Side-chain swaps in an antibody Fv modelled against a Soboliphyme baturini bromodomain protein

The target is a bromo domain-containing protein from Soboliphyme baturini.

Target sequence: MVVRPRTEFLLNVVDSLAKKDDLNVFAQPVLEQEVPGYHRIIKKPIDLAAMREKILNFECRSLVSLEQDFMLMISNCLKFNRKNPYYYKYGLRMKEEVGLFC

Starting Fv, with heavy (HC) and light (LC) chains each numbered sequentially: VH: QVHLVQSGSELKKPGASVKVSCKASGYSITESIMKWVRQAPGQGLEWMGWISASLGVPAYAQGFTGRFVFSLDTSVDTAFLEISSLKTEDTGIYYCATKVIEKEKEKKKKIKTKPVWGRGTLVTVSS VL: QSVLTQPPSASGTPGQSVNISCSGSSSYISEVYIYWYQQLPGTAPKLLIYRNNERPSGVPDRFSGSKSDTSASLAISGLRSEDEADYYCATNSYRPAGILFGGGTKLTVL

Co-folded model of the target and the binder:
């Protein structure tokens, strides 16, 4: 497959944010068995791997669309981890990284 | 050349406090989180938590939410671990660690990161 | 509790291959990313493998990671005396929150 300049740009954006995900908390989908109750609370799960796939499949074609997915990812983390300070703080740190990026 | 230079060994009595430093050289501590790991003598690795400049507050693993304080001084690129009310079971080596984004080279599609660890600070708590 | 279990020791001779296992409850291993650390005597830990099977820059390809439904494995081929070290698997844990390390495996090269 020939990678278009816009596709390459958007993939580089995701990869740059992935470098700020030091603990790989957002690297792959959250699995229900790993985190019981997750999908009861989070109705629109999204992760960095899914963002990459959407770009490669031309389902995400703009920085605005990518930014919406990043903000959804962070919002899910904050919503699910309201009573888990460790991961709540990790989500807040990632929110700062997304804000600086955009 | 990125290095994390940790302060020297500490010998303390129970009830005292200690402050361990971790200075980044060739790298800004604002770029990534600083992680802390403990290792008691002859034992395995134990995760303590992390701190980042962008958030400004630390996050502690379970068991480290009381007497342990992470802090940063970005003006000198130094992270600190302070332990108060020291107990003999606090004896161990305390490591700092961070992740460095390797400088880009035009020959690779994927950007890689490099983990960097300090050499550790031995804290001995003995009555 | 999610506890990563490693054999306390392993051994091999120079040139041989060795595998170090890391297991958890039932299907837990299949559902998490596994990291491997090497700790040479008297030194800080070094990341060998991240995300099951990826090597950081500077780690030779004789170190490899793999994962099945029930266990993760660190394979070391072409053993050298300098590979004598403690090896830890690790993963992110939700409860307790943070990184969970296995108990470590002491590798002896005879």
């Amino acid at each position: 497959m020939v990678v278009r300049p816009r596709t390459e740009f958007l993939l580089n954006v995701v990869d740059s944010l992935a470098k700020k995900d030091d603990l790989n908390v957002f690297a792959q989908p959250v699995l229900e068995q790993e985190v019981p109750g997750y999908h009861r609370i989070i109705k629109k799960p999204i992760d960095l791997a899914a963002m990459r796939e959407k770009i490669l499949n031309f389902e995400c074609r703009s920085l605005v669309s990518l930014e919406q997915d990043f903000m959804l990812m962070i919002s899910n983390c904050l919503k699910f981890n309201r009573k888990n300070p460790y991961y709540y703080k990790y989500g807040l740190r990632m929110k700062e990284e997304v804000g600086l990026f955009c | 050349q990125v290095h994390l230079v940790q302060s020297g060994s500490e010998l303390k009595k129970p009830g005292a406090s200690v402050k361990v430093s971790c200075k980044a050289s060739g790298y800004s501590i604002t770029e990534s989180i600083m992680k802390w790991v403990r290792q008691a003598p002859g034992q395995g690795l134990e995760w303590m938590g992390w701190i980042s400049a962008s958030l400004g507050v630390p996050a502690y693993a379970q068991g480290f939410t009381g007497r342990f304080v992470f802090s940063l001084d970005t003006s000198v690129d130094t992270a600190f671990l302070e332990i108060s009310s020291l107990k003999t079971e606090d004896t161990g080596i305390y490591y700092c660690a961070t992740k460095v984004i390797e400088k880009e080279k035009e020959k690779k599609k994927k950007i890689k990161t490099k983990p960097v660890w300090g050499r550790g600070t031995l804290v001995t708590v003995s009555s | 509790q999610s506890v990563l279990t490693q054999p306390p020791s392993a051994s091999g001779t120079p040139g041989q291959s060795v595998n170090i296992s890391c297991s958890g409850s039932s299907s837990y291993i299949s559902e998490v990313y596994i990291y491997w650390y090497q700790q040479l005597p008297g030194t800080a830990p070094k990341l060998l493998i991240y995300r099951n099977n990826e090597r950081p820059s500077g780690v030779p390809d004789r170190f490899s990671g793999s994962k099945s439904d029930t266990s993760a494995s660190l394979a070391i081929s072409g053993l050298r005396s300098e590979d004598e070290a403690d090896y830890y698997c690790a993963t992110n844990s939700y409860r307790p929150a943070g990184i969970l390390f296995g108990g470590g495996t002491k590798l002896t090269v005879l």

All structures and outcomes described here are model predictions, not experimental results.

The first variant combines HC Trp50Phe and LC Gly98Phe, and of the two designs, the starting one is predicted to bind better. HC Trp50 lies against target Tyr86, Lys89, Tyr90 and Arg93, whereas the smaller phenylalanine, in a shifted pose, reaches only Tyr86 and Leu23. LC Phe98 finds no lasting partner, and HC Trp47 loses its hold on target Leu23 and Tyr86. Reduced aromatic coverage may contribute. The starting sequence remains the working design.

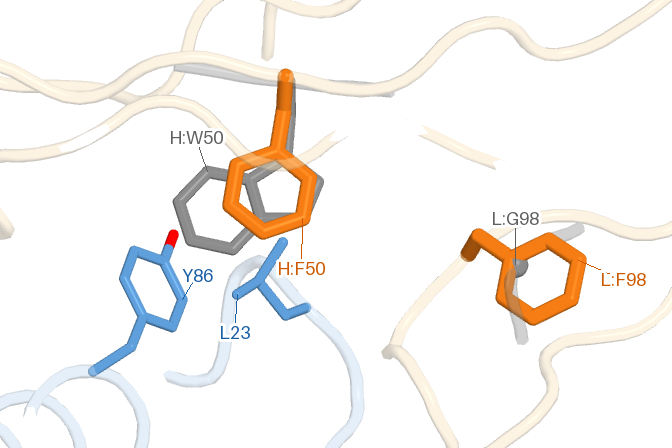
HC Trp50Phe and LC Gly98Phe near target Leu23 and Tyr86, with the old binder overlaid on the new pose, old side chains gray, new ones orange and target residues blue. Here and below, any dashes link polar atoms that lie close in one sampled model; the text follows the consensus of the predictions, so the two can differ.

In this model, HC Ile33Thr with HC Lys35Asn appears to leave the binder far worse at binding the target. HC Ile33 rests on target Asp22, Leu23 and Arg93, while HC Lys35 only grazes Leu23. The variant cannot be placed reliably, so its contacts are unknown. Shorter polar side chains may cover this patch poorly, and neither is kept.

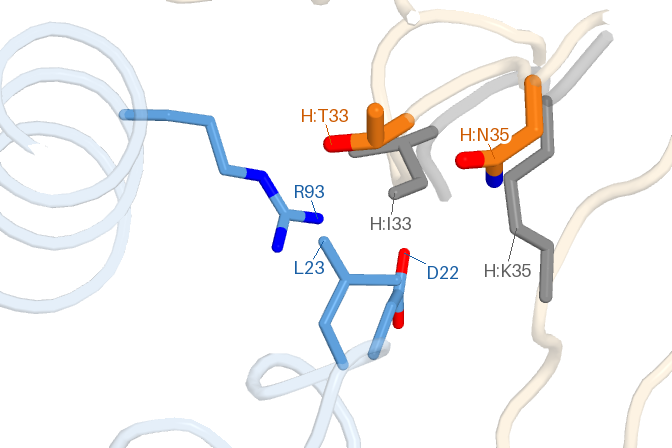
HC Ile33Thr and HC Lys35Asn, overlaid on the earlier pose beside target Asp22, Leu23 and Arg93.

Swapping in HC Pro58Ser and LC Pro96Leu is expected to make a stronger binder. Local contacts do not explain this: HC Ser58 gives up a backbone hydrogen bond to target Lys89 and merely brushes Tyr86, and LC position 96 has no steady contact before or after. The pose shifts, however. HC Lys35 gains a salt bridge and a hydrogen bond with target Asp22, HC Ile33 trades target Arg93 for Tyr90, and HC Trp47 releases Leu23 and Tyr86. Removing the conformationally restricted prolines may let the loops settle differently. Both swaps enter the working design.

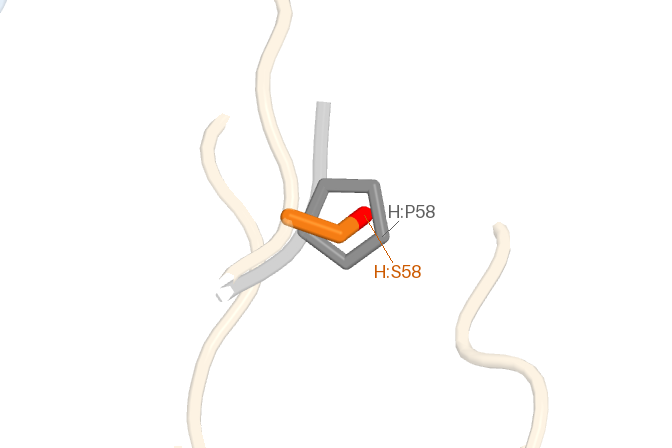
HC Pro58Ser, with the old binder overlaid on the new pose and no target residue near enough to draw.

For HC Ser54Met with LC Arg51Ser, the prediction is poorer binding. HC Ser54 hydrogen-bonds to target Arg93, which methionine only leans against. LC Arg51 forms a salt bridge with target Asp15, despite the like charge of nearby Arg52, and serine makes no stable contact. Either lost polar interaction could be responsible, and the variant is set aside.

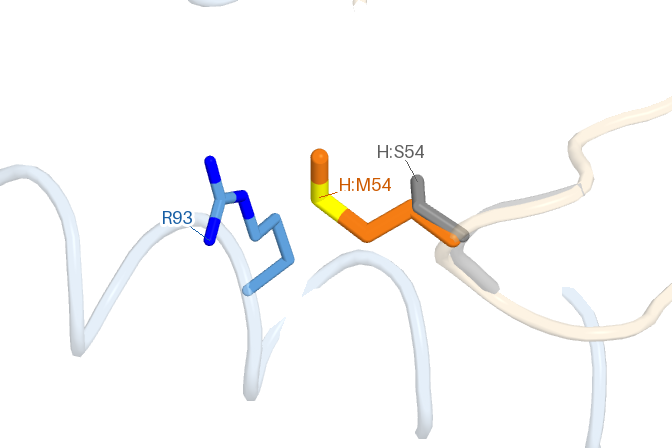
HC Ser54Met beside target Arg93.

LC Tyr35Asn with LC Tyr94Arg is computed to destabilize the complex greatly, leaving no dependable pose. LC Tyr35 is marginal, skimming target Asn24 and Ala27. LC Tyr94, however, nestles among target Val25, Val30, Val35 and Tyr87, hydrogen-bonds to Asn81, and bonds through its backbone to Glu34 and Tyr87. A charged side chain probably suits this largely nonpolar pocket badly. Both tyrosines stay.

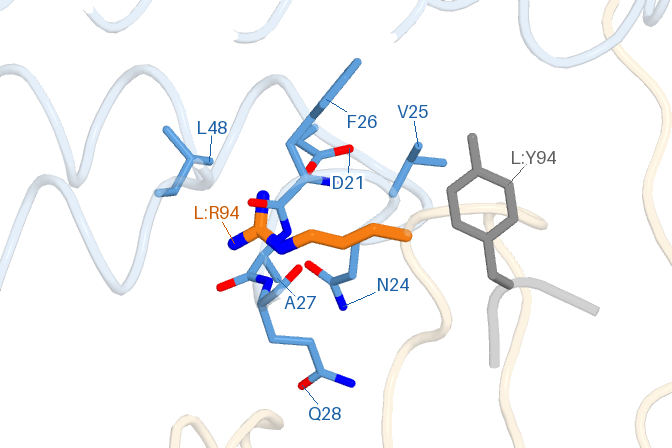
LC Tyr94Arg, overlaid on the earlier pose near target Asn24, Val25, Phe26 and Leu48.

Between the working design and a variant carrying HC Lys35Arg and LC Thr91Ser, the working design is the better predicted binder by a wide margin. HC Arg35 keeps the hydrogen bond to the backbone of target Asp22 but not the salt bridge, and LC Ser91 loses threonine's hydrogen bond to target Gln28. The pose also moves. Both swaps are conservative, which suggests that exact side-chain geometry matters at one or both sites.

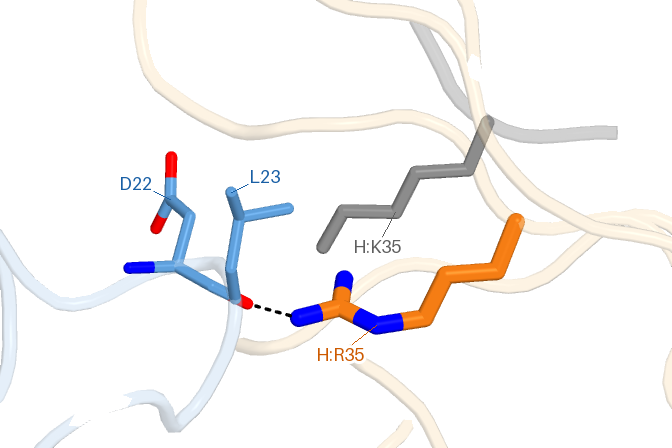
HC Lys35Arg beside target Asp22 and Leu23.

LC Val32Arg with LC Asn92Asp appears to worsen modelled binding. LC Arg32 retains valine's contact with target Gln28, adds Leu31 and hydrogen-bonds to the Pro29 backbone. LC Asp92 still engages target Asn24 and Gln28, though with rearranged hydrogen bonds. These contacts do not readily explain the decline, but elsewhere HC Ile33 leaves target Tyr90 and HC Val57 leaves Lys89. Neither swap is retained.

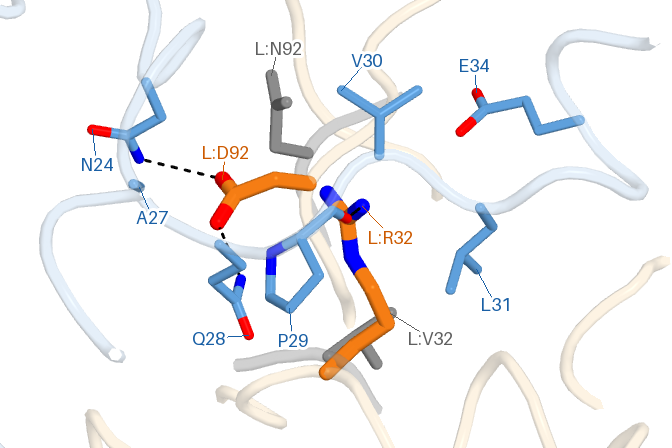
LC Asn92Asp and LC Val32Arg along target Asn24, Gln28, Pro29 and Leu31.

Introducing HC Gly56Glu and LC Arg51Leu is expected to give a weaker binder. HC Glu56, replacing a glycine with no steady contact, scarcely reaches target Lys89. LC Leu51, like serine before it, forfeits the salt bridge to target Asp15. The repeated decline suggests that this bridge is useful, although neither variant isolates it. The working design stands.

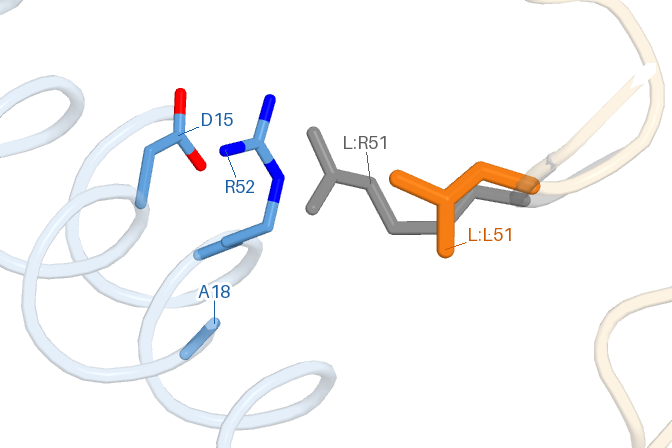
LC Arg51Leu near target Asp15, Ala18 and Arg52.

With HC Ile33Lys and HC Leu55Asp, the prediction is much poorer binding, and no reliable pose emerges. HC Ile33 sits against target Asp22, Leu23 and Tyr90, and HC Leu55 against Lys89, Tyr90 and Arg93. The new charges look complementary to those neighbors, but these sites probably depend on nonpolar packing, including against the hydrocarbon stems of lysine and arginine. The pair is discarded.

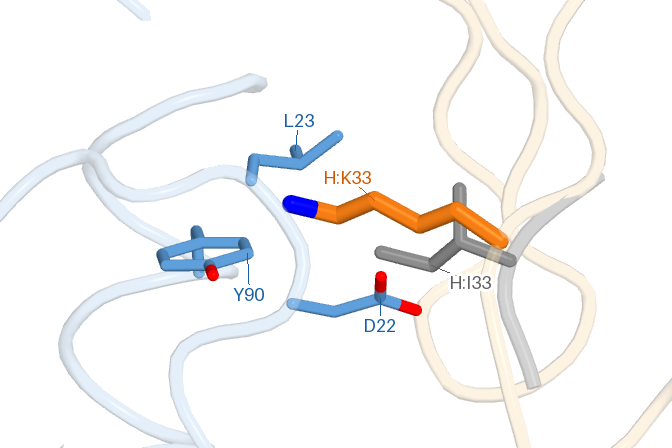
HC Ile33Lys, overlaid on the earlier pose beside target Asp22, Leu23 and Tyr90.

HC Ser58Tyr with LC Tyr94Arg strongly destabilizes the predicted complex, and again the binder cannot be placed with confidence. HC Ser58 has only a glancing contact with target Tyr86, while LC Tyr94 fills the valine-lined pocket. LC Arg94 has now given this result with different partner swaps, making it the likelier cause. The working design is unchanged.

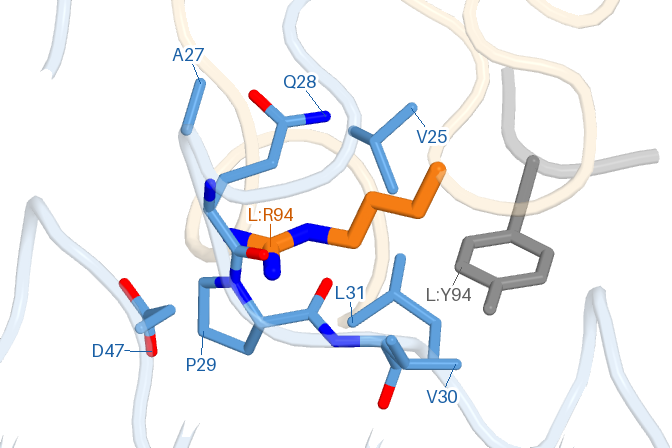
LC Tyr94Arg, overlaid on the earlier pose near target Val25, Gln28, Val30 and Asp47.

Of the working design and the variant with LC Glu31Lys and LC Arg95Lys, the better predicted binder is the variant. Both positions keep their contacts: LC Lys31 lies on target Leu31, and LC Lys95 lies on target Glu34 and bonds to it through the backbone. Nearby, LC Asn92 gains a hydrogen bond and packing with target Gln28. Reversing a negative charge near the target loop bearing Glu32 and Glu34 may help, although no new salt bridge appears. Both swaps are carried forward.

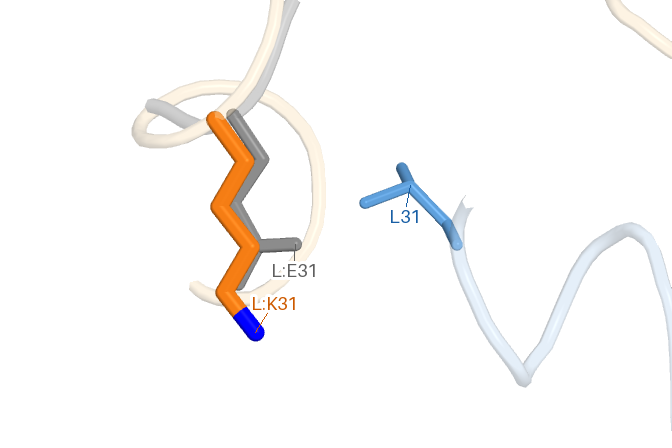
LC Glu31Lys beside target Leu31.

In the model, HC Trp50Phe with HC Val57Gln leaves the binder worse at binding. HC Trp50 now spans target Leu23 and Tyr86, but phenylalanine reaches only Leu23. HC Gln57 keeps valine's contact with target Tyr86 and loses Lys89. As in the first variant, the smaller ring covers less of the target, which may matter. Neither swap is adopted.

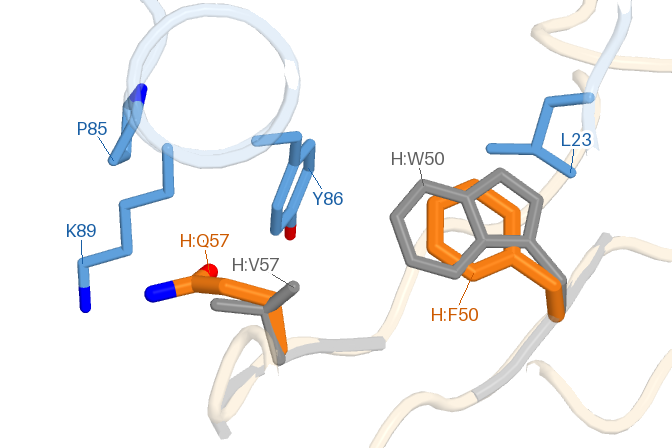
HC Val57Gln and HC Trp50Phe near target Leu23, Pro85, Tyr86 and Lys89.

Swapping in LC Tyr33Asn and LC Tyr94Leu should, by prediction, weaken binding. LC Asn33 keeps the backbone bond to target Gln28 and adds a bond to the Ala27 backbone, but loses tyrosine's packing on Ala49 and hydrogen bond to Arg52. LC Leu94 preserves the pocket packing and backbone bonds, yet cannot hydrogen-bond to target Asn81. The pocket thus seems to accept leucine more readily than arginine. The tyrosines are retained.

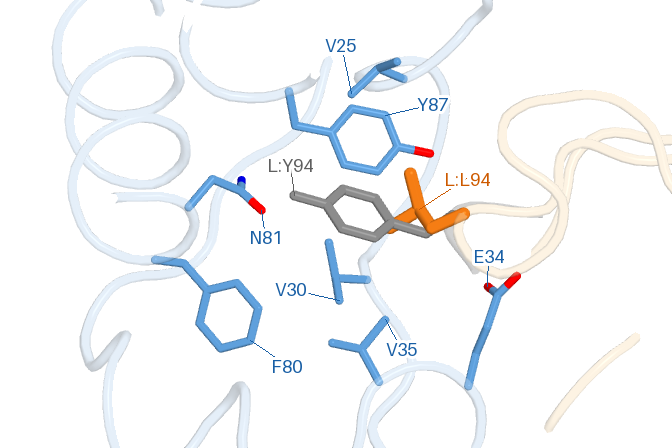
LC Tyr94Leu among target Val25, Val30, Val35, Asn81 and Tyr87.

The computed result for HC Ala59Ser with LC Ser93Arg is much poorer binding. HC Ser59 loses alanine's contact with target Tyr86. LC Arg93 converts serine's hydrogen bond with target Glu34 into a salt bridge, but HC Lys35 loses its bonds to target Asp22, and HC Ile33 leaves Tyr90. The new ion pair apparently cannot offset these losses, and the variant is dropped.

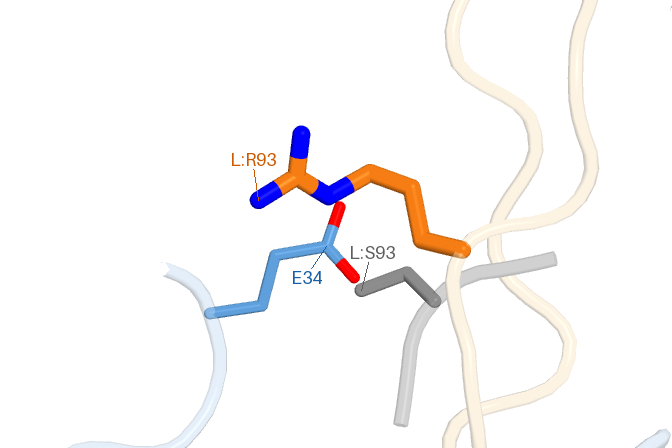
LC Ser93Arg beside target Glu34.

HC Lys99Gln with LC Ser93Lys is predicted to destabilize the complex. HC Gln99 lacks lysine's contact with target Asp22. LC Lys93 rests on target Glu34 without serine's hydrogen bond, and its backbone bonds to Asn24. The pose shifts, breaking hydrogen bonds from HC Ile33 and HC Lys35 to Asp22. As with arginine, a long side chain at LC 93 may unsettle the wider interface. Neither swap is kept.

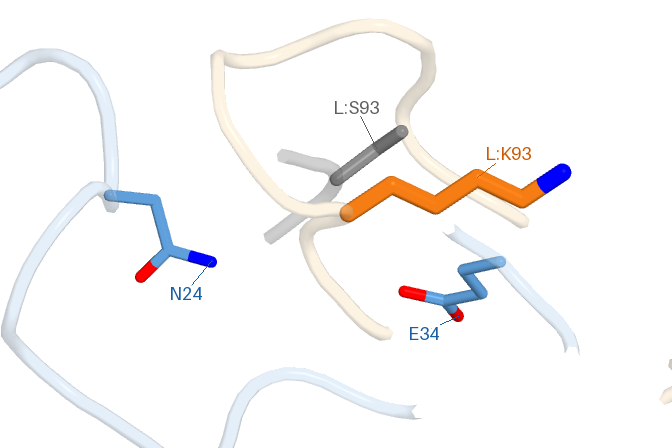
LC Ser93Lys near target Asn24 and Glu34.

Comparing the working design with HC Ser32Thr plus HC Lys110Arg, neither is clearly the better predicted binder. HC Thr32 loses a faint contact with target Asp22, and HC Arg110 brushes target Asn12 as well as the Ser16 that lysine grazes. These peripheral positions seem to tolerate similar side chains. The working design stays as it is.

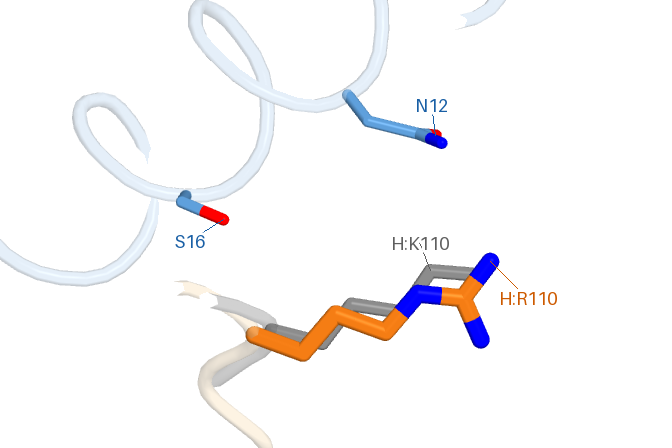
HC Lys110Arg near target Asn12 and Ser16.

HC Ile111Glu with LC Asn92Asp appears to make modelled binding far worse. HC Ile111 covers target Ser16, Lys19 and Lys20, whereas glutamate holds only Lys19 and forms no salt bridge. LC Asp92 keeps target Asn24 but retains only its backbone bond to Gln28. The bridge from HC Lys35 to target Asp22 also disappears. Lost packing and added negative charge near an acidic loop may both contribute, and the pair is rejected.

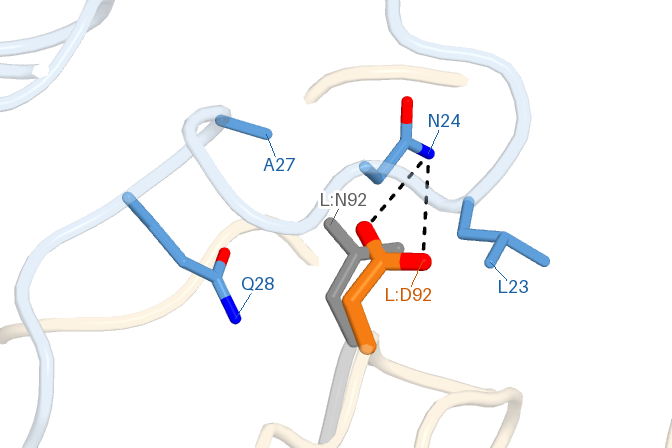
LC Asn92Asp near target Leu23, Asn24, Ala27 and Gln28.

Introducing HC Lys99Asp and LC Tyr33Trp is expected to give a much weaker binder. HC Asp99 hardly reaches target Asp22 and probably repels it, and the HC Lys35 salt bridge is lost again. LC Trp33 lies against target Gln28 and Ala49 but, like asparagine, misses the hydrogen bond to Arg52. The working design is retained.

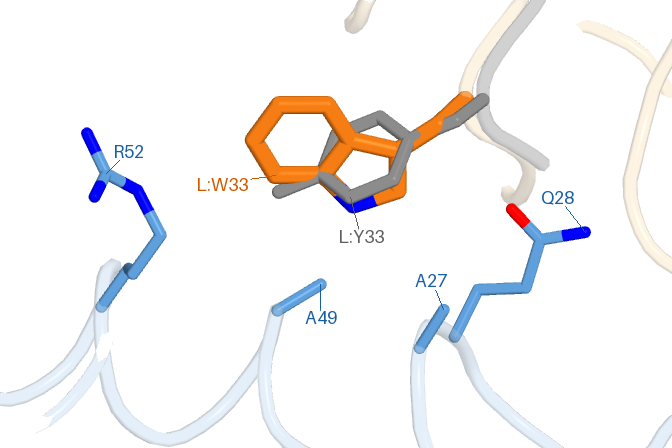
LC Tyr33Trp near target Ala27, Gln28, Ala49 and Arg52.

The best design overall carries HC Pro58Ser, LC Pro96Leu, LC Glu31Lys and LC Arg95Lys. It is predicted to bind far better than the starting Fv, with a confidently modelled interface.

Final sequence: VH: QVHLVQSGSELKKPGASVKVSCKASGYSITESIMKWVRQAPGQGLEWMGWISASLGVSAYAQGFTGRFVFSLDTSVDTAFLEISSLKTEDTGIYYCATKVIEKEKEKKKKIKTKPVWGRGTLVTVSS VL: QSVLTQPPSASGTPGQSVNISCSGSSSYISKVYIYWYQQLPGTAPKLLIYRNNERPSGVPDRFSGSKSDTSASLAISGLRSEDEADYYCATNSYKLAGILFGGGTKLTVL

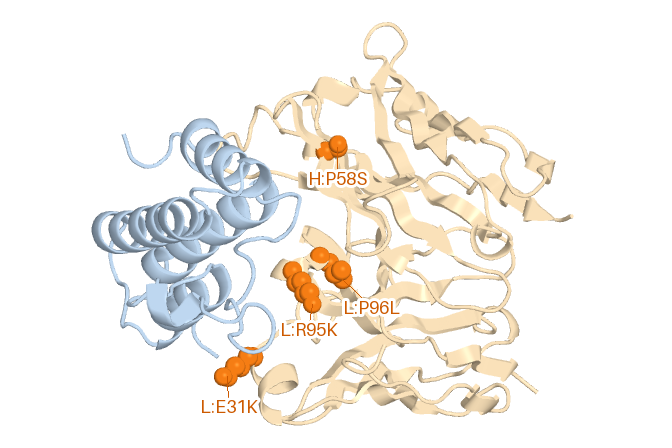
The final complex, with the target pale blue, the binder pale orange and side chains that differ from the start as orange spheres.

Because every variant pairs two swaps, individual preferences are inferences. On the light chain, the predictions favor tyrosine at LC 94, whose ring fills the pocket of target Val25, Val30, Val35 and Tyr87 and whose hydroxyl can reach Asn81. They also favor LC Tyr33 against target Ala49 and Arg52, LC Arg51 opposite Asp15, and compact, neutral hydrogen-bonding residues at LC 91 to 93 along Asn24, Gln28 and Glu34. Lysines are favored jointly at LC 31 and 95.

On the heavy chain, the predictions favor lysines at HC 35 and 99 facing target Asp22, and serine at HC 54 for Arg93. They favor nonpolar side chains at HC 33, 50, 55, 57 and 59 over target Leu23, Tyr86, Lys89 and Tyr90, and isoleucine at HC 111 across Ser16, Lys19 and Lys20. Replacing the prolines at HC 58 and LC 96 together is also favored. The changes to avoid in this model are charges at nonpolar packing sites, acidic residues near target Asp22, long basic side chains at LC 93, and swaps that gain a local contact while breaking the HC Lys35 salt bridge.